Tuning a minibinder against a Blastopirellula marina PDZ domain protein

The target comes from a PDZ domain-containing protein of Blastopirellula marina: MTSWDLSRQVFGGMRLKDLEPQQRKDLGLSDDQLGLAVRHVGKYGDHAVAQKAGVQVGDVITSIAGIEDNVNESNLLARLANETKRGQEVEVTLLRNGKTQRTNFRLQ

The starting design is a 94-residue minibinder: SQERLEAARSAVYDILDVLDEAARTPSLQRLYRDLKKVAEVIEELTLEQLVELIRRIASAEEIISLLEEIAKVSPPELRAFVEDTIRQVREVAQ

The predicted pose of the binder on its target:
Amino acid sequence: MTSWDLSRQVFGGMRLKDLEPQQRKDLGLSDDQLGLAVRHVGKYGDHAVAQKAGVQVGDVITSIAGIEDNVNESNLLARLANETKRGQEVEVTLLRNGKTQRTNFRLQ
Amino acid sequence: SQERLEAARSAVYDILDVLDEAARTPSLQRLYRDLKKVAEVIEELTLEQLVELIRRIASAEEIISLLEEIAKVSPPELRAFVEDTIRQVREVAQ
Repeated sequence: MTSWDLSRQVFGGMRLKDLEPQQRKDLGLSDDQLGLAVRHVGKYGDHAVAQKAGVQVGDVITSIAGIEDNVNESNLLARLANETKRGQEVEVTLLRNGKTQRTNFRLQ
Repeated sequence: SQERLEAARSAVYDILDVLDEAARTPSLQRLYRDLKKVAEVIEELTLEQLVELIRRIASAEEIISLLEEIAKVSPPELRAFVEDTIRQVREVAQ
């Protein structure tokens, strides 16, 4: 199963990218805090779940499904694949333009 | 440019979403599998590297033709998405 397949399952169709250390500093993220940038948000069907919840390219994910620690994108995918189940409602916290936003969506 | 690279990445992801819905033939399934592999490394590629990697899989013309075939048999909402994806591919291919 590719990371693209996992993104459909556990990220609601969004793709995330690790932040560089300077980017984390510029955003005010602590070293132990989750911070992954949204690089793509799907627009159709099962790939549009995060889009319909209001997630946008350029958002920085700081919490998903209760996970708030500084894991990289690959490890987050693996944790969510192992720790969540199909149909589970997950809460997402993100930064946009220096402001915290909260939303939720249902996993596939 | 960075803007063109971001557009190219977005087009690849949107093609993958179309193929997940509609890859029913062996050739479409092969394209889907190959593009999923590109997606694994897509954030690490320059524009030139991405274009070269995609060209080894299929030309822009081949991709557009396959997407047009999918659009022809798609219900209205999927067709609209596929047509938007075709537009993205044309813009990136310029």

The site includes a helical stretch of the target carrying W4, D5 and R8, strand residues R15, R39 and H40, and a loop from G42 to H47. The binder lays helix 1 across all three, while helix 2 meets the target's N-terminal end and R39, and helix 5 meets the loop.

Every structure and outcome here is a computer prediction, with nothing measured in a lab. Each variant makes one or more swaps in the incumbent, the best binder so far, and only swaps that beat it are carried forward.

If E40L goes into the binder, is the predicted complex more or less stable? About equally stable. On helix 2, E40 rests against target T2 and hydrogen bonds to target S3, including its backbone. Leucine only grazes them, so these bonds appear dispensable here, and the starting design stays.

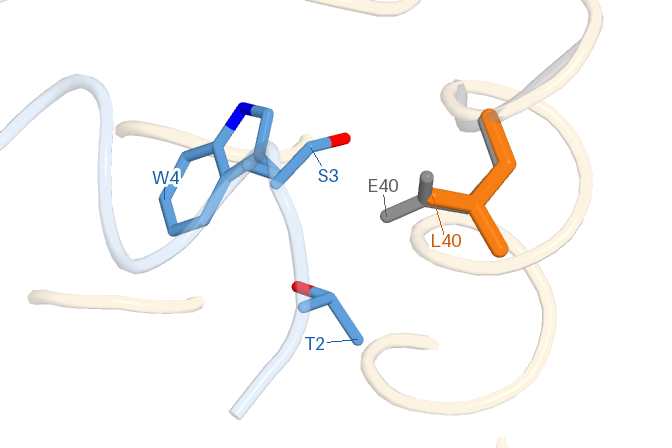
E40L is shown with the old side chain in gray, the new one in orange, and target T2, S3 and W4 in blue. Each close-up shows one of several predicted models, with close polar atoms joined by dashes; the description keeps to bonds found in a majority of the models.

Is the D14G+A39E variant predicted to bind less well than the incumbent? Yes, far less well. On helix 1, glycine gives up D14's hydrogen bond to target H40 and salt bridge to target K43. On helix 2, E39 gains a salt bridge to target R15, while binder E40 loses its bond to the target S3 backbone. Glycine may also weaken the helix, but either swap could be responsible.

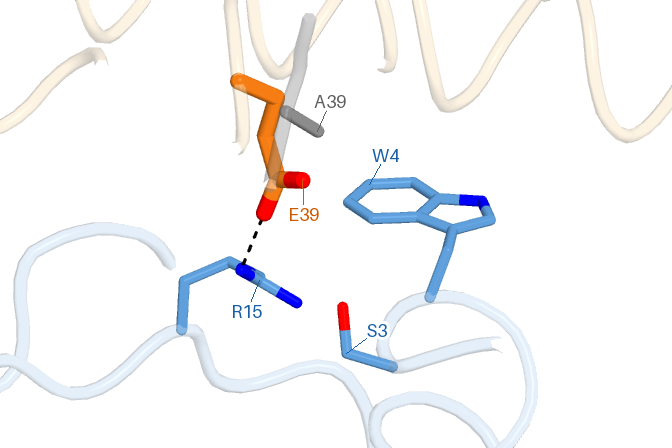
A39E is shown beside target S3, W4 and R15.

Does D14E+E77I leave modelled binding intact? No, it impairs it. The longer E14 keeps the salt bridge to target K43 but misses the hydrogen bond to target H40. On helix 5, I77 loses most of E77's contact with target Y44, and elsewhere binder R9 sits near the similarly charged target K17. Side chain length may matter at position 14, though the pairing leaves that open.

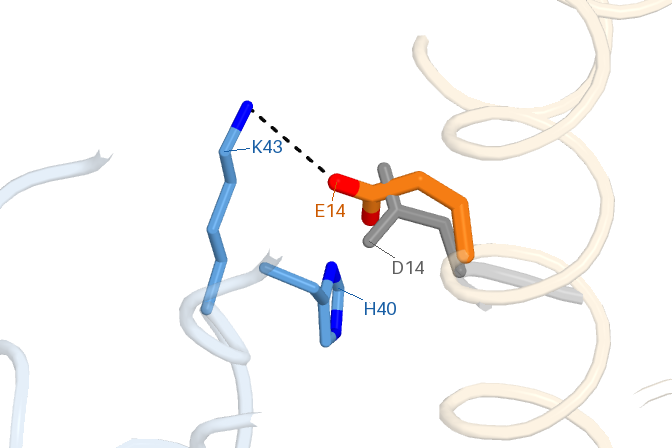
D14E is shown with target H40 and K43.

Is predicted binding preserved, improved or reduced following E21A+E77D? Preserved, so the incumbent stays. Both glutamates, on helices 1 and 5, lie against target Y44, which their shorter replacements hardly reach. Either those contacts contribute little, or a new salt bridge from binder E6 to target R39 compensates.

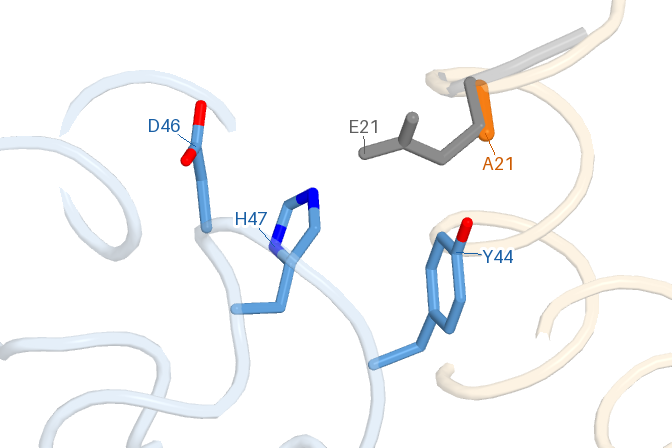
E21A is shown near target Y44, D46 and H47.

How is L78Q+Q88D expected to fare against the incumbent? It fares worse. On helix 5, Q78 stays against target Y44 and adds a hydrogen bond to it, while D88 drops a faint contact with target K43. Binder D14 also loses its salt bridge to that lysine, and binder E77 leaves the tyrosine. A polar amide may suit this aromatic ring less than leucine does.

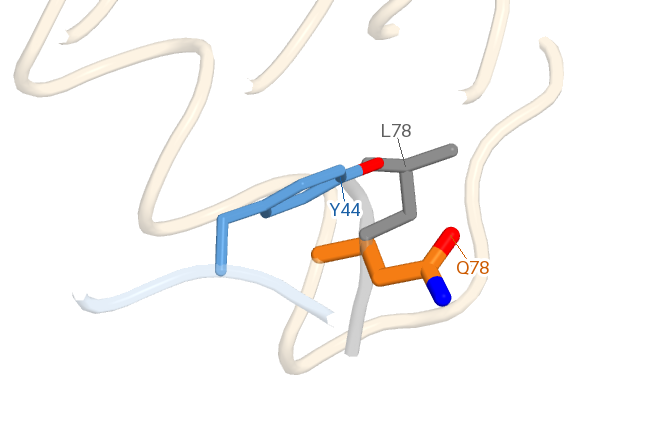
L78Q is shown next to target Y44.

Does A39V clear the bar set by the incumbent's predicted binding? Yes, and surpasses it, becoming the new incumbent. Alanine on helix 2 just brushes target R15, and valine brushes target S3 as well. A little extra bulk may fit this edge of the site, but such light contacts do not really explain the gain.

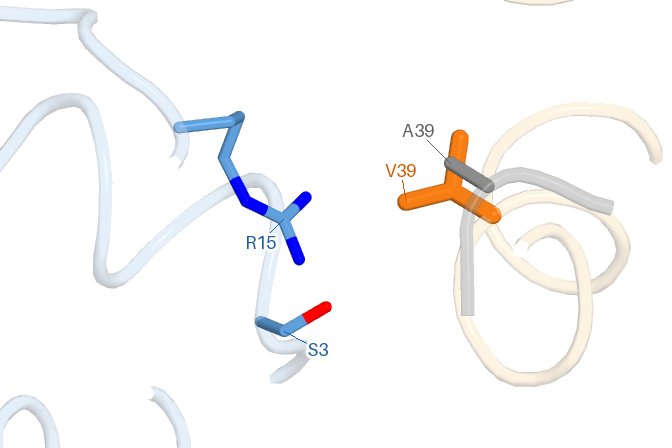
A39V is shown with target S3 and R15.

With Y13H+E77K in the binder, would the modelled complex be more or less stable? Far less stable, with no reliable placement of the binder. In the incumbent, Y13 on helix 1 lies against target W4, R15 and H40, and E77 against target Y44. The smaller, more polar histidine plausibly cannot replace tyrosine's broad packing, although the charge reversal at 77 may contribute.

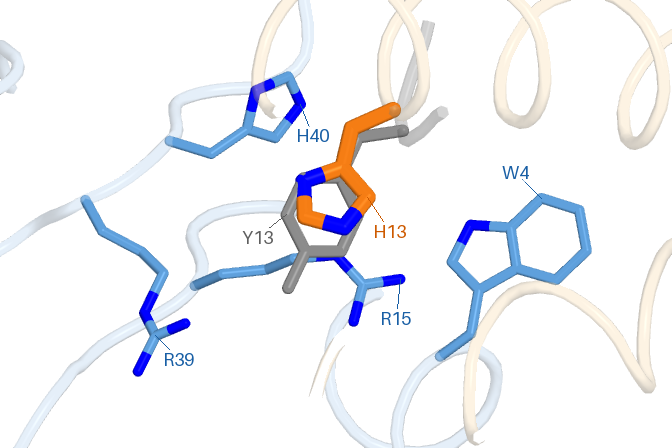
Y13H is shown among target W4, R15, R39 and H40.

Is the L78E variant expected to bind less well than the incumbent? Yes, less well. Glutamate keeps leucine's contact with target Y44 and adds a hydrogen bond, while binder D17 moves its hydrogen bond from target H47 to the target K43 backbone. Pulling a charged group away from water likely costs more than the new bond repays.

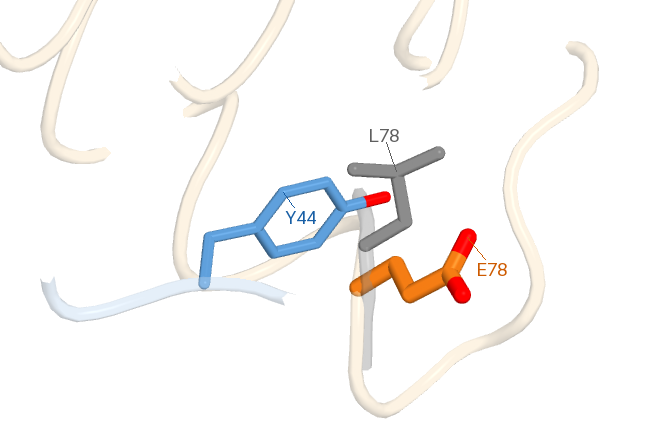
L78E is shown beside target Y44.

Does V39I+L78Q leave predicted binding intact? No, it impairs it severely. Isoleucine reaches target W4, where valine only skimmed target S3 and R15, and Q78 again hydrogen bonds to target Y44. Binder D17 trades its bond to target H47 for the target K43 backbone, and binder E21 approaches the negative target D46. Polarity at 78 is again a suspect, possibly alongside excess bulk at 39.

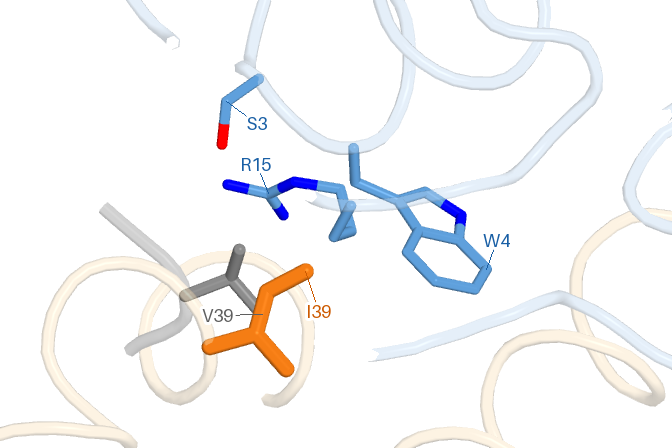
V39I is shown with target S3, W4 and R15.

Following Y32K+V39A, is computed binding preserved, improved or reduced? Preserved, and neither swap is kept. On helix 2, Y32 only grazes target W4, D5 and R8 in this incumbent, and lysine makes no lasting contact. Returning to A39 undoes an earlier gain, perhaps offset by binder D20 now hydrogen bonding to target W4 and binder K36 reaching target T2.

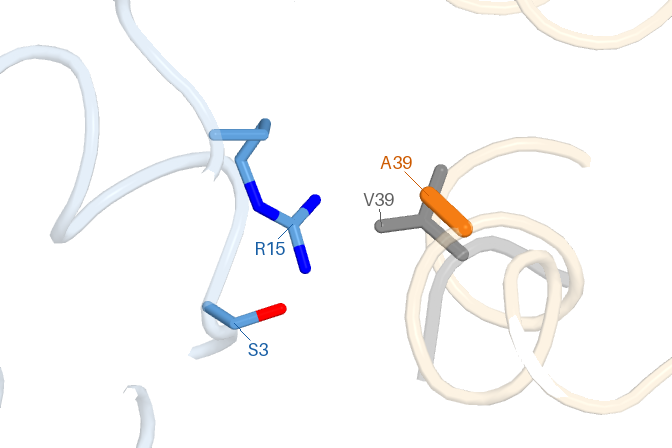
V39A is shown near target S3 and R15.

How does L78Y compare with the incumbent in the predictions? It fares about equally, so leucine stays. Tyrosine lies against target Y44 as leucine does, suggesting that a largely nonpolar surface is what counts. Binder Y13 and Y32 gain contacts, while binder D14 loses its salt bridge to target K43 and binder D17 leaves target H47, at no evident net cost.

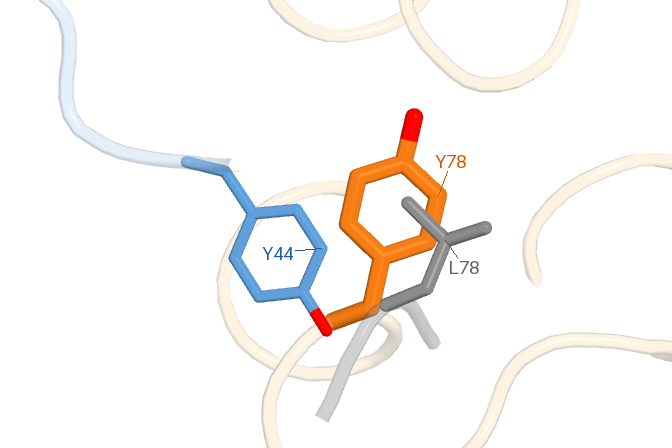
L78Y is shown with target Y44.

Is S10L+F81H predicted to be at least as good as the incumbent? Yes, it surpasses it, and both swaps join V39. On helix 1, leucine settles against target H40, which serine scarcely reached. On helix 5, histidine keeps phenylalanine's contact with target K43 but not with target Y44. Binder D14 regains a hydrogen bond to target H40, and binder D17 shifts from target H47 toward target G42 and K43. Better cover for target H40 is a plausible cause, though neither swap is tested alone.

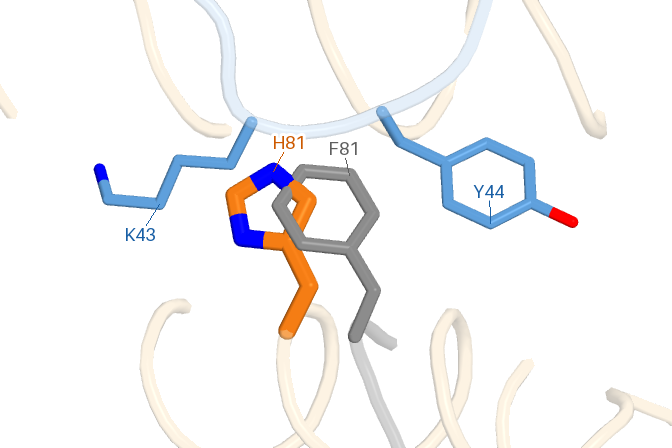
F81H is shown beside target K43 and Y44.

Would Y13P+K36A make the predicted complex more or less stable? Much less stable, and no dependable binding arrangement emerges. The swaps remove Y13's ring from target W4, R15 and H40, along with K36's packing against that tryptophan and salt bridge to target D5. Proline also tends to break helices, so damage to helix 1 may add to these losses.

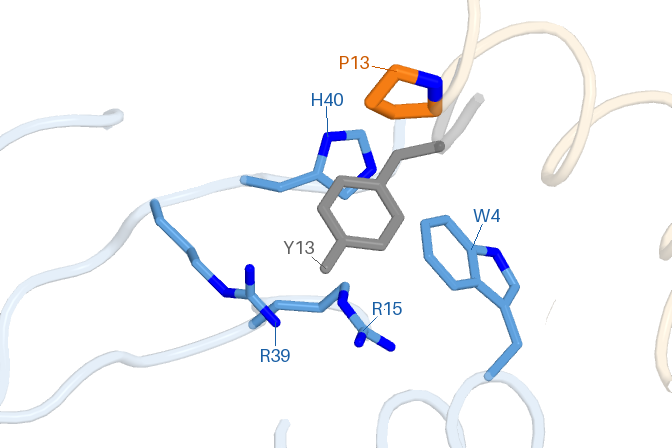
Y13P is shown with target W4, R15, R39 and H40.

Does K36Q bind less well than the incumbent in the model? Yes, less well. From helix 2, glutamine still lies against target W4 and adds a hydrogen bond to target T2, but the salt bridge to target D5 is gone. This lone swap suggests that the positive charge matters.

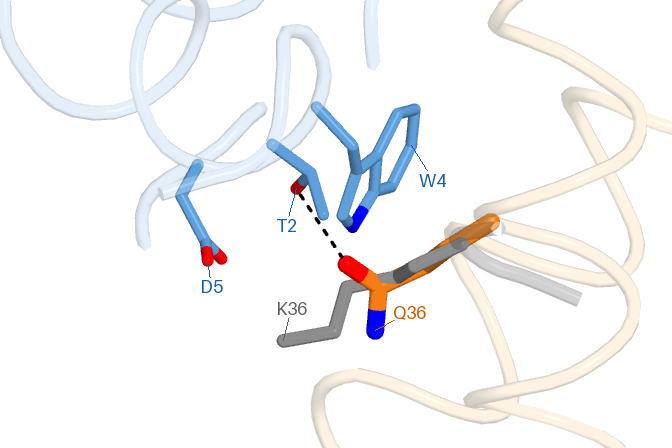
K36Q is shown near target T2, W4 and D5.

Does D17L+L78M leave expected binding intact? Yes, and it improves it, so both swaps enter the incumbent. On helix 1, D17 touches target W4 and G42 and hydrogen bonds to the target K43 backbone. Leucine gives up that bond but extends the packing to target Y44 and H47. Methionine maintains the contact with target Y44, which gains a hydrogen bond to the binder's V18 backbone. The rings around position 17 probably favor a hydrophobic partner, but the credit belongs to the pair.

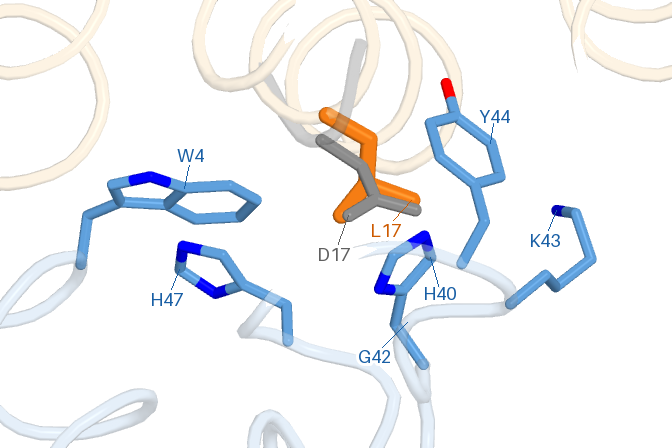
D17L is shown among target W4, H40, G42, K43, Y44 and H47.

Is modelled binding preserved, improved or reduced by E40S? Reduced. Serine retains the hydrogen bond to the target S3 backbone but loses glutamate's other bond to that residue and its packing against target T2 and S3. Since leucine was tolerated earlier without those bonds, size may matter more, though the surrounding design has changed.

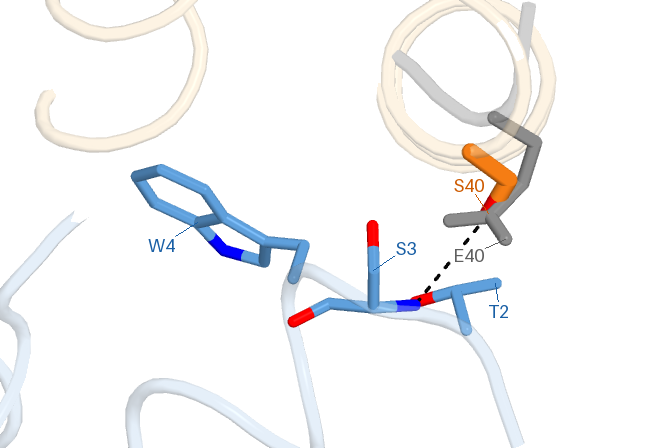
E40S is shown beside target T2, S3 and W4.

How is D20E+H81A predicted to fare beside the incumbent? About equally, so it is not adopted. On helix 1, E20 keeps the salt bridge to target R8, escapes the nearby negative charge of target D46, and hydrogen bonds to target W4 and H47. Alanine at 81 touches target Y44, as histidine now does, but loses target K43. The effects may cancel, or both may be small.

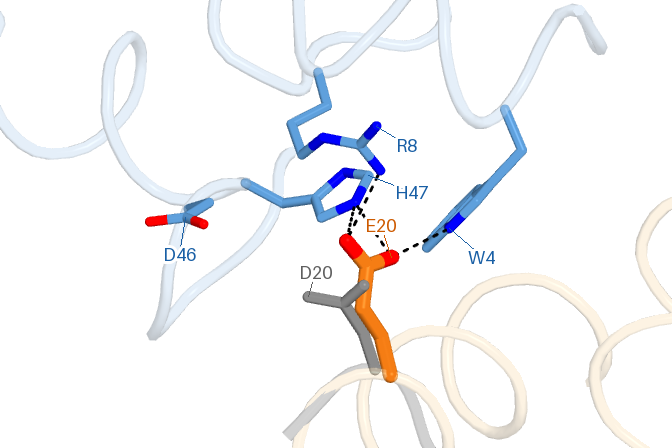
D20E is shown with target W4, R8, D46 and H47.

Does L16V at least match the incumbent's predicted binding? No, it falls far short. Both side chains touch target W4 from helix 1, although binder Y32 loses its hydrogen bond to that tryptophan. The contacts hardly explain so large a drop. Valine is shorter and less comfortable in a helix, and either property could disturb the fit.

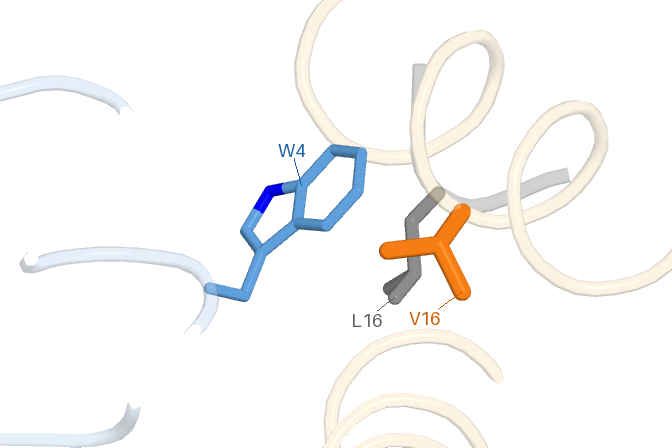
L16V is shown next to target W4.

If L10F+E43I goes into the binder, is the computed complex more or less stable? Far less stable, with the binder's position left uncertain. In the incumbent, L10 covers target H40, and E43 on helix 2 forms a salt bridge with target R39. Phenylalanine may be too bulky, and isoleucine cannot pair with arginine's charge, but the effects cannot be separated.

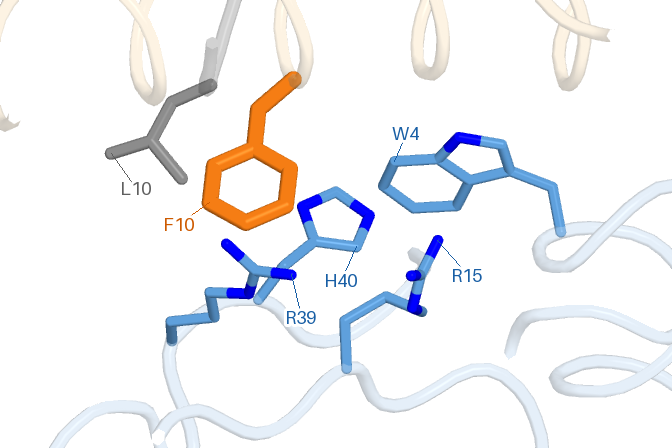
L10F is shown near target W4, R15, R39 and H40.

The best design carries S10L+D17L+A39V+L78M+F81H and is predicted to bind far better than the start: SQERLEAARLAVYDILLVLDEAARTPSLQRLYRDLKKVVEVIEELTLEQLVELIRRIASAEEIISLLEEIAKVSPPEMRAHVEDTIRQVREVAQ

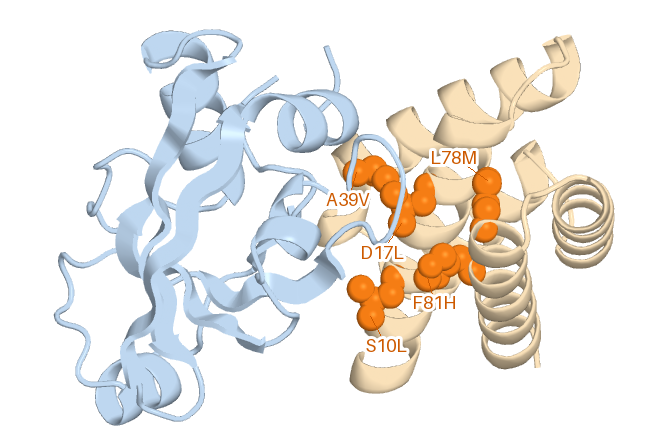
The final complex shows the target in pale blue and the binder in pale orange, with side chains changed from the start as orange spheres.

The predictions favor a binder that meets the target's exposed rings with well-fitted hydrophobic side chains. On helix 1, that means L10 against target H40, Y13 spanning target W4 and the strands, L16 against target W4, and L17 linking that tryptophan to the loop. Binder position 78, facing target Y44, accepts leucine, methionine or tyrosine, and valine is the favored choice at binder position 39.

Around this core, the predictions favor complementary charges, most clearly binder K36 opposite target D5. Keeping binder D14 near target H40 and K43, and binder E43 near target R39, also looks prudent, though that evidence comes from paired swaps. Binder positions 20, 21, 32, 77 and 81 each tolerate some change. The choices to avoid are glycine or proline within helix 1, loss of the tyrosine at 13, valine at 16, serine at 40, and glutamate or glutamine at 78, even when they offer an extra hydrogen bond.